The target was the EthD protein from Micrococcales: MDHASTGLLIVTTTPAPGVSEPDFHRWYDEVHVPELRQRVPGIESVERYRGSDAEHPTRFVAVYRISRPANDVLADMRTPGVPGAAAFVDVAAHPPVIAGFDAIG

The starting antibody Fv, with heavy (HC) and light (LC) chains each numbered sequentially, was: VH: QVQLKQSGAELMKPGASVKISCKATGYNIYLHPMEWVKQRPGHGLEWIGEIVLFMNYINYNEKFKGKATLTADTSSNTAYMQLSSLTSEDSAVYYCARAKIDEDNPLTTLGFDFWGQGTSVTVSS VL: DIQLTQSPASLSASVGETVTITCRASGNAGNWLAWYQQKQGKSPQLLVYNAANLEDGVPSRFSGSGSGTQYSLKINSLQPEDFGNYYCQHVDHRSYTFGGGTKLELK

Structure prediction before any mutation:
């Protein structure tokens, strides 16, 4: 039985210039998420979504369900991880937006 | 070129609050964590906290929770630190500093590569 | 939190000498170790990151080394501008702990 989720992380990203969508999704799902889950305690699940805004067709969201306070999870994400994220994620024109949320009540 | 310019020296009375500004030029403060450091004579360097705008995240050294409050204004590319309930122990030089980001992993900080010139805060007894 | 012990606390040396400053960590620092120089009345300046990587613009007479719990900063052939204070730092988002510093003085 899973521990009940106590919060969310909402992570918006855009593939780096020249990165195909299949390569971005493969890296995200097969490399990035597994590395985070191994290193960062309290990530219970990750669900991925495509933005519905036609003006931003390559904007993607990852929703992390978490079982620890959001700021603690965010702090742990800043520890050194697997190299190479900047090869897949746009960090200039459409940089990541990351936000944590704690459950109300 | 990257530069951090801090507000000028402050003479303060006990119990007051002070707000130090750190204006960045040459880069966008949204993309790099901003660090704050305290230095008293004979006490070396103490990390106060950081504000990480792209993560909507602020982290404080436990010693400074309730003492320091970090904010930023991306439209003016300026970070701020407020110190509350000042005592003589708060007399120090305070620095802002930019985090050097790992070019392979933007969540990873490698060190503090650019520093402001420091702001002297003196609290009278 | 990892604690850092720098040694020596102070050191006198002559121009042209080679000196080594050490930084001992209370636990494995994982090579997340930076070195800074601070001259009298000035801000710190980054010298080394990742234990051994020299920051751009830092003279090649500076070098960092070490792993695990033992780290060193070596300065070959000291120049007059090298005198001042040196700090190691464990680069950890939770605490960013600095060593106590080493004062390098002209003999």
């Amino acid at each position: 039985m899973d521990h009940a989720s106590t919060g969310l992380l909402i992570v918006t990203t855009t593939p780096a210039p020249g990165v195909s969508e299949p390569d971005f999704h493969r890296w995200y799902d097969e490399v990035h998420v597994p590395e985070l889950r191994q290193r960062v305690p309290g990530i219970e699940s990750v669900e991925r979504y495509r933005g519905s805004d036609a003006e931003h067709p390559t904007r993607f969201v990852a929703v992390y369900r978490i079982s620890r306070p959001a700021n603690d999870v965010l702090a742990d994400m800043r520890t050194p991880g697997v190299p190479g994220a900047a090869a897949f994620v746009d960090v200039a024109a459409h940089p990541p937006v990351i936000a944590g949320f704690d459950a109300i009540g | 070129q990257v530069q951090l310019k801090q507000s000028g020296a402050e003479l303060m009375k006990p119990g007051a609050s002070v707000k130090i500004s750190c204006k960045a030029t040459g880069y966008n403060i949204y993309l790099h964590p901003m660090e704050w450091v305290k230095q008293r004579p004979g006490h070396g360097l103490e990390w106060i906290g950081e504000i990480v705008l792209f993560m909507n995240y602020i982290n404080y050294n436990e010693k400074f929770k309730g003492k320091a409050t970090l904010t930023a204004d991306t439209s003016s590319n300026t970070a701020y630190m407020q110190l509350s309930s000042l005592t003589s122990e708060d007399s120090a030089v305070y620095y802002c500093a930019r985090a050097k980001i790992d070019e392979d992993n933007p969540l990873t900080t490698l060190g503090f590569d650019f520093w402001g010139q420091g702001t002297s805060v003196t609290v009278s007894s | 939190d990892i604690q850092l012990t720098q040694s020596p606390a102070s050191l006198s040396a002559s121009v042209g000498e080679t000196v080594t400053i050490t930084c001992r960590a209370s636990g494995n620092a994982g090579n997340w170790l930076a070195w800074y120089q601070q001259k009298q009345g000035k801000s710190p300046q980054l010298l080394v990151y990742n234990a051994a990587n020299l920051e751009d613009g830092v003279p090649s007479r500076f070098s960092g080394s070490g792993s695990g719990t033992q780290y060193s900063l070596k300065i070959n052939s000291l120049q007059p501008e090298d005198f001042g204070n040196y700090y190691c730092q464990h680069v950890d988002h939770r605490s960013y702990t600095f060593g106590g510093g080493t004062k390098l003085e002209l003999k």

All structures and binding outcomes here were predicted by computation, not measured.

In the first round, predicted affinity following HC Y57L turned out about unchanged. The CDR-H2 tyrosine had lain against N71, L74, A75 and R78 of a target helix, whereas leucine reached only N71 and L74. The ring's extra reach apparently added little, and the starting design remained the current lead.

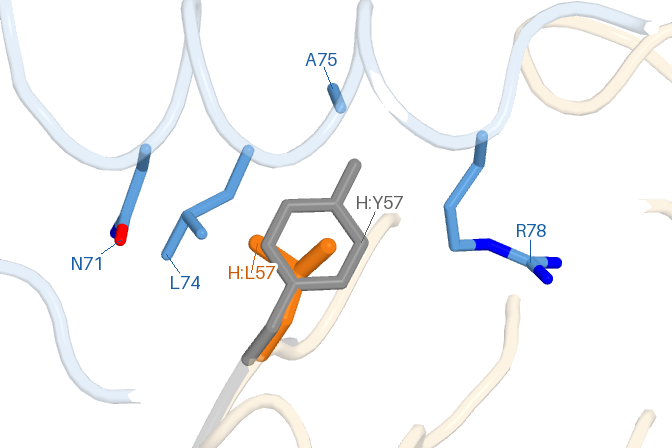
HC Y57L, with the old side chain gray, the new one orange, and target N71, L74, A75 and R78 blue. Only one of the repeated predictions is pictured each time, with dashes for its possible hydrogen bonds; the text goes by what most predictions agree on, which may be fewer bonds.

For HC V52I, also in CDR-H2, the predicted affinity class was improved. Both side chains rested against target R78, and HC L107 now joined them there. The additional carbon may have tightened the fit around the arginine. This variant became the current lead.

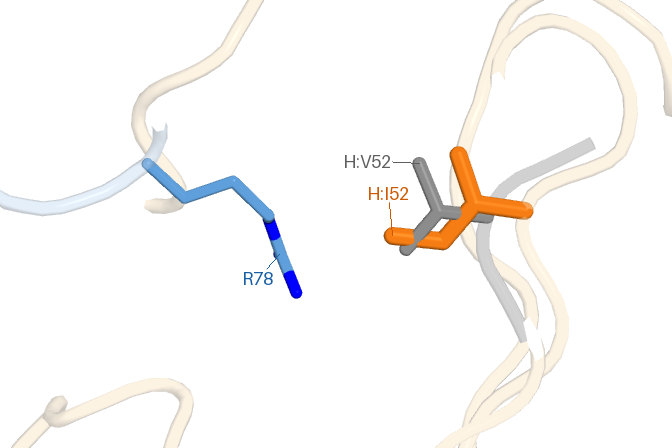
HC V52I beside target R78.

Under HC D104H, modelled binding to the target was worse. The CDR-H3 aspartate had formed main-chain hydrogen bonds with target G84, A85 and A86, of which histidine kept only the bond to A86. Since these bonds joined backbones, the side chain probably acted indirectly, through the loop's shape.

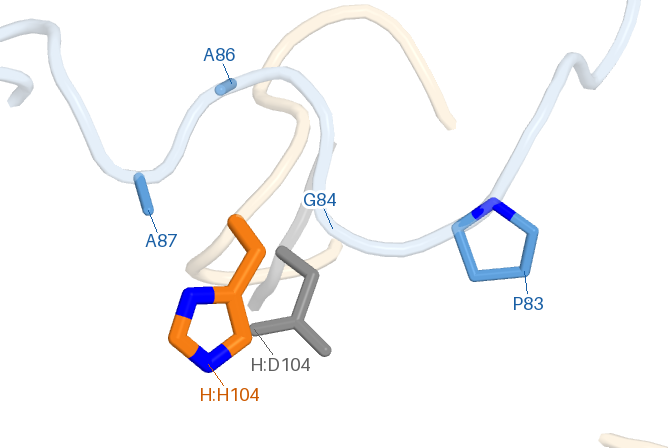
HC D104H with target P83, G84, A86 and A87.

The HC Y30L variant was dropped, being predicted to bind far worse. In CDR-H1, tyrosine had packed against target P95 and hydrogen-bonded to the backbone of P96. Leucine, shorter and without a hydroxyl, made no lasting contact, suggesting that hydrophobicity alone was insufficient here.

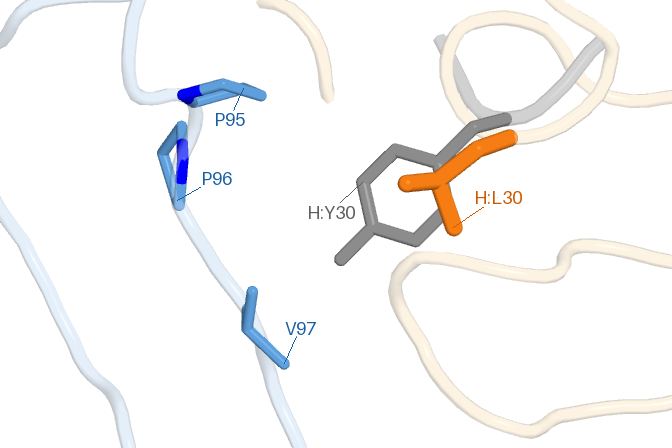
HC Y30L with target P95, P96 and V97.

For HC Y30E combined with LC Y96R, binding was expected to be weaker than the current lead's. Glutamate lost the tyrosine's hold on target P95 and P96. In CDR-L3, a hydrogen bond to target R78 gave way to a positive charge close to that arginine. Either the lost contacts or the repulsion could have been responsible.

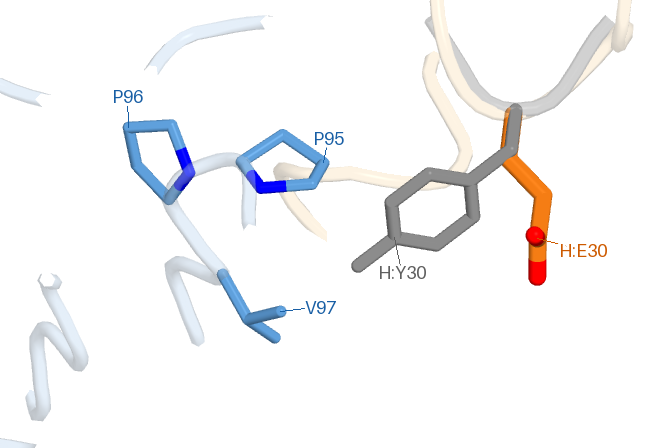
HC Y30E with target P95, P96 and V97.

Computed affinity following HC I52P and LC Y96R turned out lower. Proline still touched target R78, but the hydrogen bond from HC N56 moved from the backbone of target I98 to that of G100. LC R96 again put like charges together, making repulsion a plausible shared cause, although it was never tested alone.

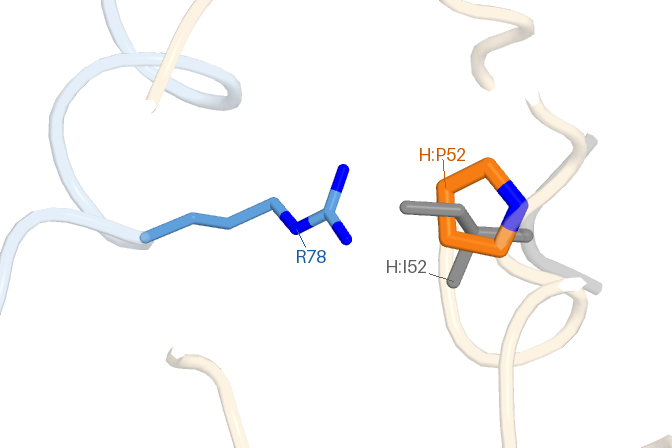
HC I52P beside target R78.

The pairing of HC L31F with LC R94H had its predicted affinity classed as compromised. Phenylalanine, like leucine, met target P95. In CDR-L3, arginine had formed a salt bridge with target D76 and a hydrogen bond to T79; histidine instead lay against D72 and A75 and hydrogen-bonded to D76. Losing the charge pair may have mattered, but the replacements were not separated.

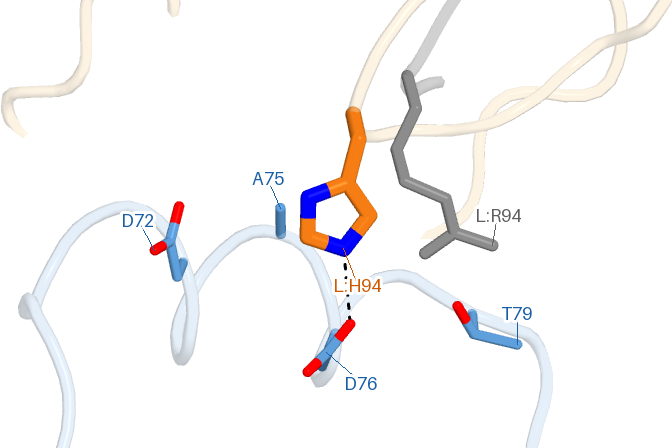
LC R94H with target D72, A75, D76 and T79.

Under HC T108W and LC W32D, predicted binding was essentially unaffected. Both original residues had touched target P80. The new CDR-H3 tryptophan spread across target R78, P80, G81 and P83, while the CDR-L1 aspartate found no stable partner. Gain and loss may have cancelled, and neither replacement was retained.

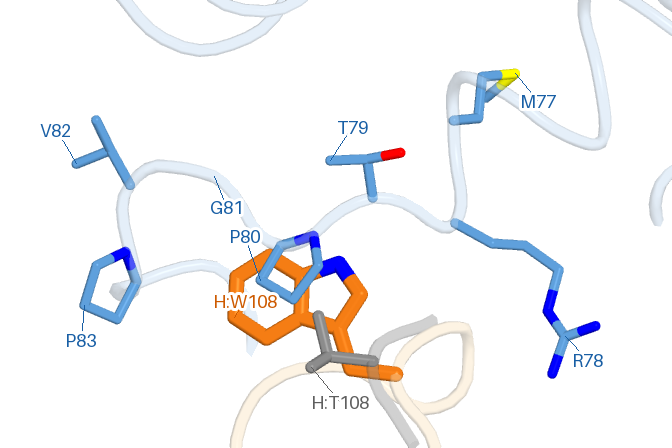
HC T108W along target residues M77 to P83.

The HC F54P variant bound far worse in the prediction and was discarded. Its CDR-H2 backbone still hydrogen-bonded to target I98, but the ring's packing there vanished. HC N56 also lost hold of target I98 and A99, and HC Y57 of target L74, suggesting that proline's constrained backbone disturbed the neighbouring loop residues.

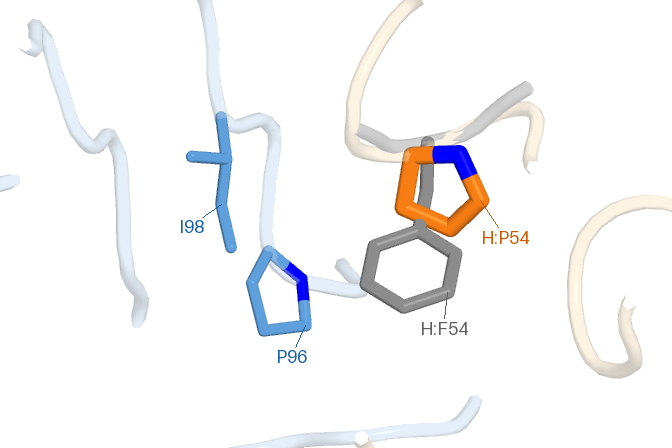
HC F54P with target P96 and I98.

For HC T109P together with LC H93N, binding was expected to be stronger than the current lead's. In CDR-H3, proline exchanged threonine's hydrogen bond to target R78 for packing against it. In CDR-L3, asparagine preserved histidine's contacts with target A75, R78 and T79, adding a hydrogen bond to D76 and another from its own backbone to R78. A stiffer loop or the richer polar network could have helped, and both replacements were carried forward.

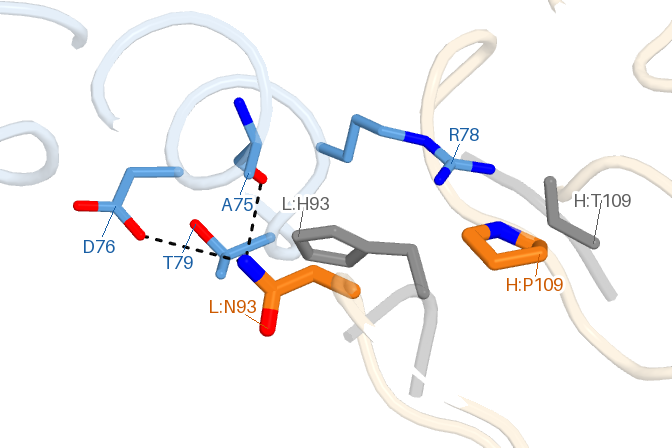
LC H93N and HC T109P with target A75, D76, R78 and T79.

Predicted affinity following HC L31I and HC P33V, both in CDR-H1, turned out much lower. Isoleucine still met target P95, and valine, like proline, only grazed target R78. HC P109 lost its packing on that arginine, but such modest changes did not readily explain so large a decline.

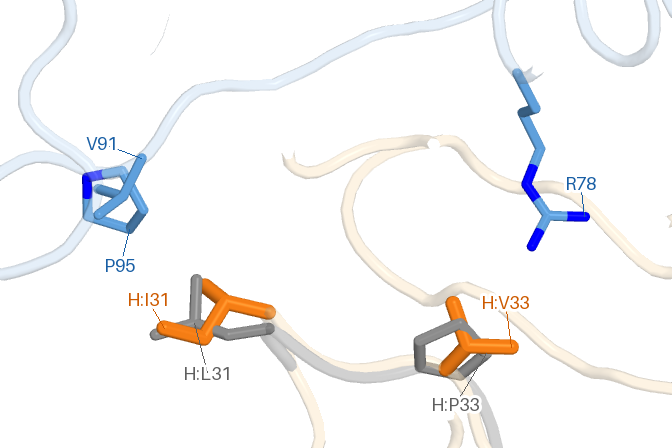
HC L31I and HC P33V with target R78, V91 and P95.

For HC M55L, computed affinity was classed as severely compromised. The CDR-H2 methionine had spanned target L74 and R78 in the helix and I98 in the strand. Leucine no longer reached L74, and HC F54, Y57 and P109 also lost packing. The site seemed to need a long, flexible side chain that branched leucine could not imitate.

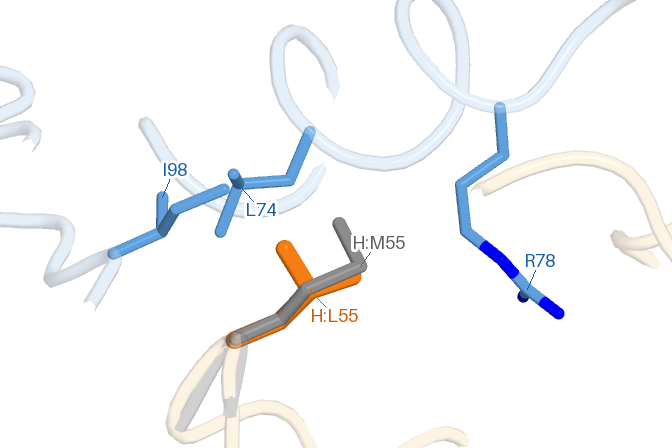
HC M55L with target L74, R78 and I98.

Under HC F54D, modelled binding was far worse. Phenylalanine had covered target I98, but the new complex could not be placed reliably, so its contacts were unknown. The cost of holding a charge against a nonpolar surface was one possible explanation.

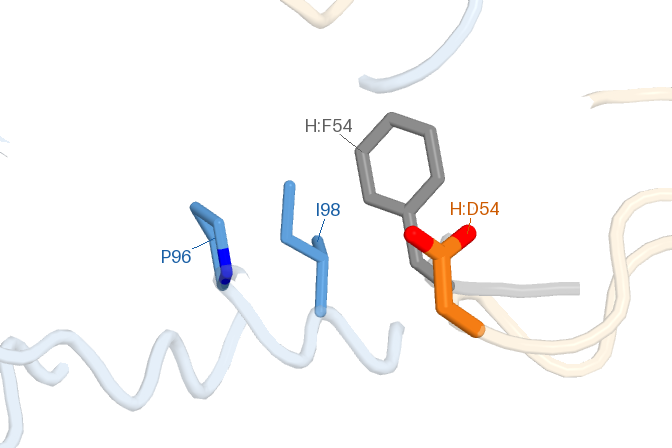
HC F54D with target P96 and I98.

The HC Y30S variant was set aside, with much weaker predicted binding. Serine kept none of tyrosine's contacts with target P95 and P96, and HC L31 and F54 came away from target P95 and I98, respectively. As with leucine and glutamate, the side chain was probably too short to do the tyrosine's work, even with a hydroxyl.

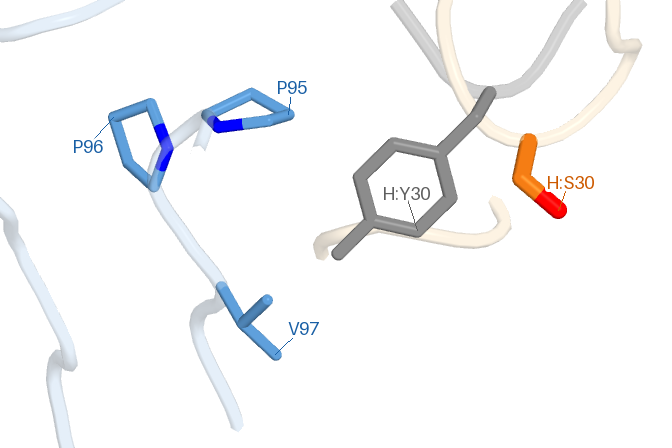
HC Y30S with target P95, P96 and V97.

For HC P106R with HC L107F, expected binding was weaker than the current lead's. In CDR-H3, proline had only brushed target A85 and A86, whereas arginine reached V91. Phenylalanine kept leucine's contacts with target M77 and R78 and added I98. These gains did not explain the outcome, though a charge beside valine or a crowded ring might have been costly.

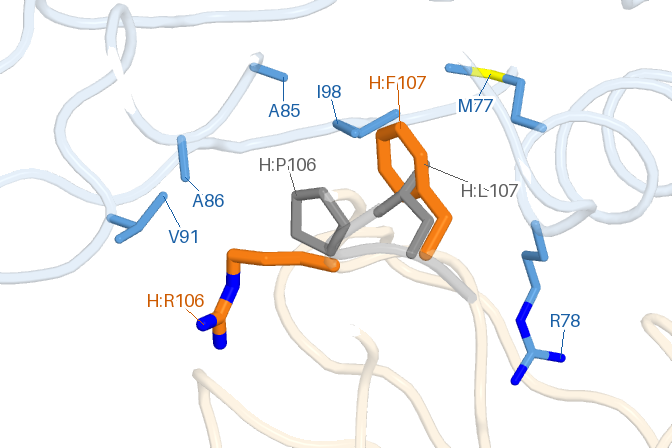
HC P106R and HC L107F with target M77, R78, A85, A86, V91 and I98.

Modelled affinity following HC P33S and HC F54L turned out far lower. Serine remained at the fringe of target R78, and leucine preserved both the backbone hydrogen bond and the packing with target I98. The contacts thus offered no clear cause; removing proline may have loosened CDR-H1, or leucine may have fitted less well.

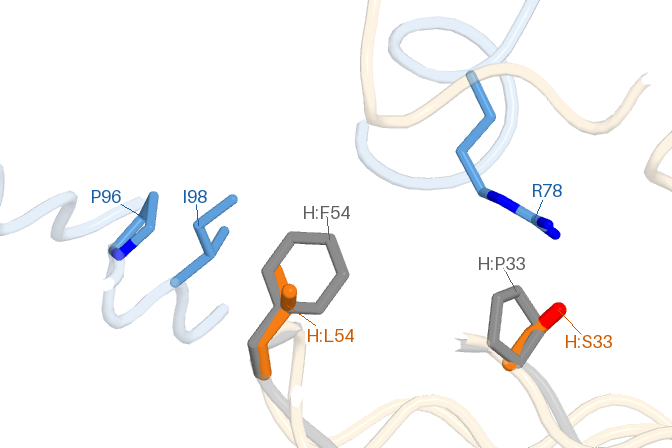
HC P33S and HC F54L with target R78, P96 and I98.

With HC P106M and HC P109K, the predicted affinity class was heavily compromised. Methionine reached target P96, but lysine scarcely met target R78, where proline had packed. The antibody shifted, and R78 lost its salt bridge to HC E50 and its packing with HC I52 and M55. A positive charge near the arginine was again a reasonable suspect, though not an isolated one.

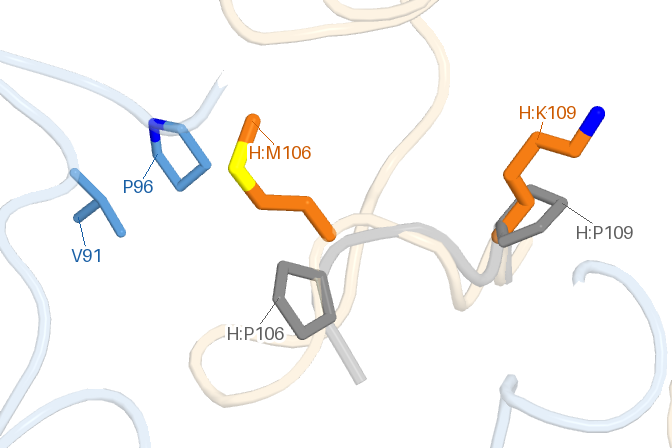
HC P106M and HC P109K with target V91 and P96, the old binder superimposed on the new pose.

Under HC F54M and HC P106F, predicted binding was better. Methionine kept the backbone bond to target I98 but packed against P96 instead, while HC L107 gained contact with I98. Where proline had hardly engaged the target, phenylalanine settled against V89, V91 and P96, and HC D104 gained backbone bonds to target A85 and A86. Covering this nonpolar patch plausibly helped, but credit belonged to the pair, and both entered the current lead.

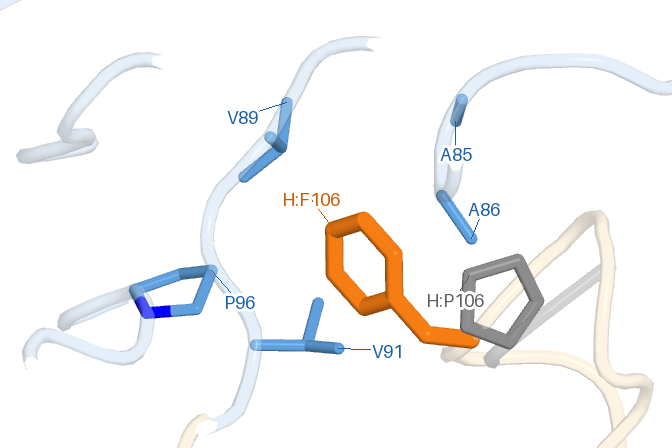
HC P106F with target A85, A86, V89, V91 and P96.

The best design overall carried HC V52I, F54M, P106F and T109P with LC H93N. Its interface was modelled with confidence, and it was predicted to bind far better than the starting design.

Its sequence was: VH: QVQLKQSGAELMKPGASVKISCKATGYNIYLHPMEWVKQRPGHGLEWIGEIILMMNYINYNEKFKGKATLTADTSSNTAYMQLSSLTSEDSAVYYCARAKIDEDNFLTPLGFDFWGQGTSVTVSS VL: DIQLTQSPASLSASVGETVTITCRASGNAGNWLAWYQQKQGKSPQLLVYNAANLEDGVPSRFSGSGSGTQYSLKINSLQPEDFGNYYCQHVDNRSYTFGGGTKLELK

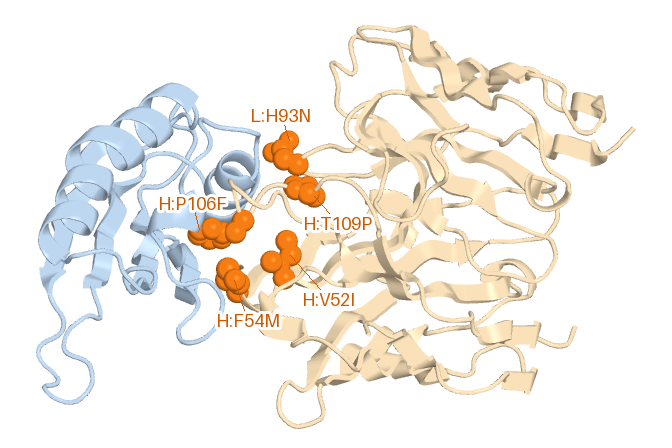
The final complex, with the target pale blue, the binder pale orange, and side chains that differ from the start as orange spheres.

The predictions favored a binder that enclosed target R78, with an acidic partner at HC E50 and nonpolar packing from HC I52, M55, L107 and P109. Along the same helix, they favored polar partners for target D76, namely an amide at LC N93 and a positive charge at LC R94. Around target V89, V91 and P95 to I98, they favored tyrosine at HC 30, unbranched methionine at HC 55, and the hydrophobic pair HC M54 and F106, while HC D104 secured the backbone of target A85 and A86.

The predictions disfavored shorter side chains at HC 30, proline or aspartate at HC 54, leucine at HC 55 and histidine at HC 104. On the less certain evidence of paired replacements, they also favored keeping HC P33 and avoiding new positive charges near target R78.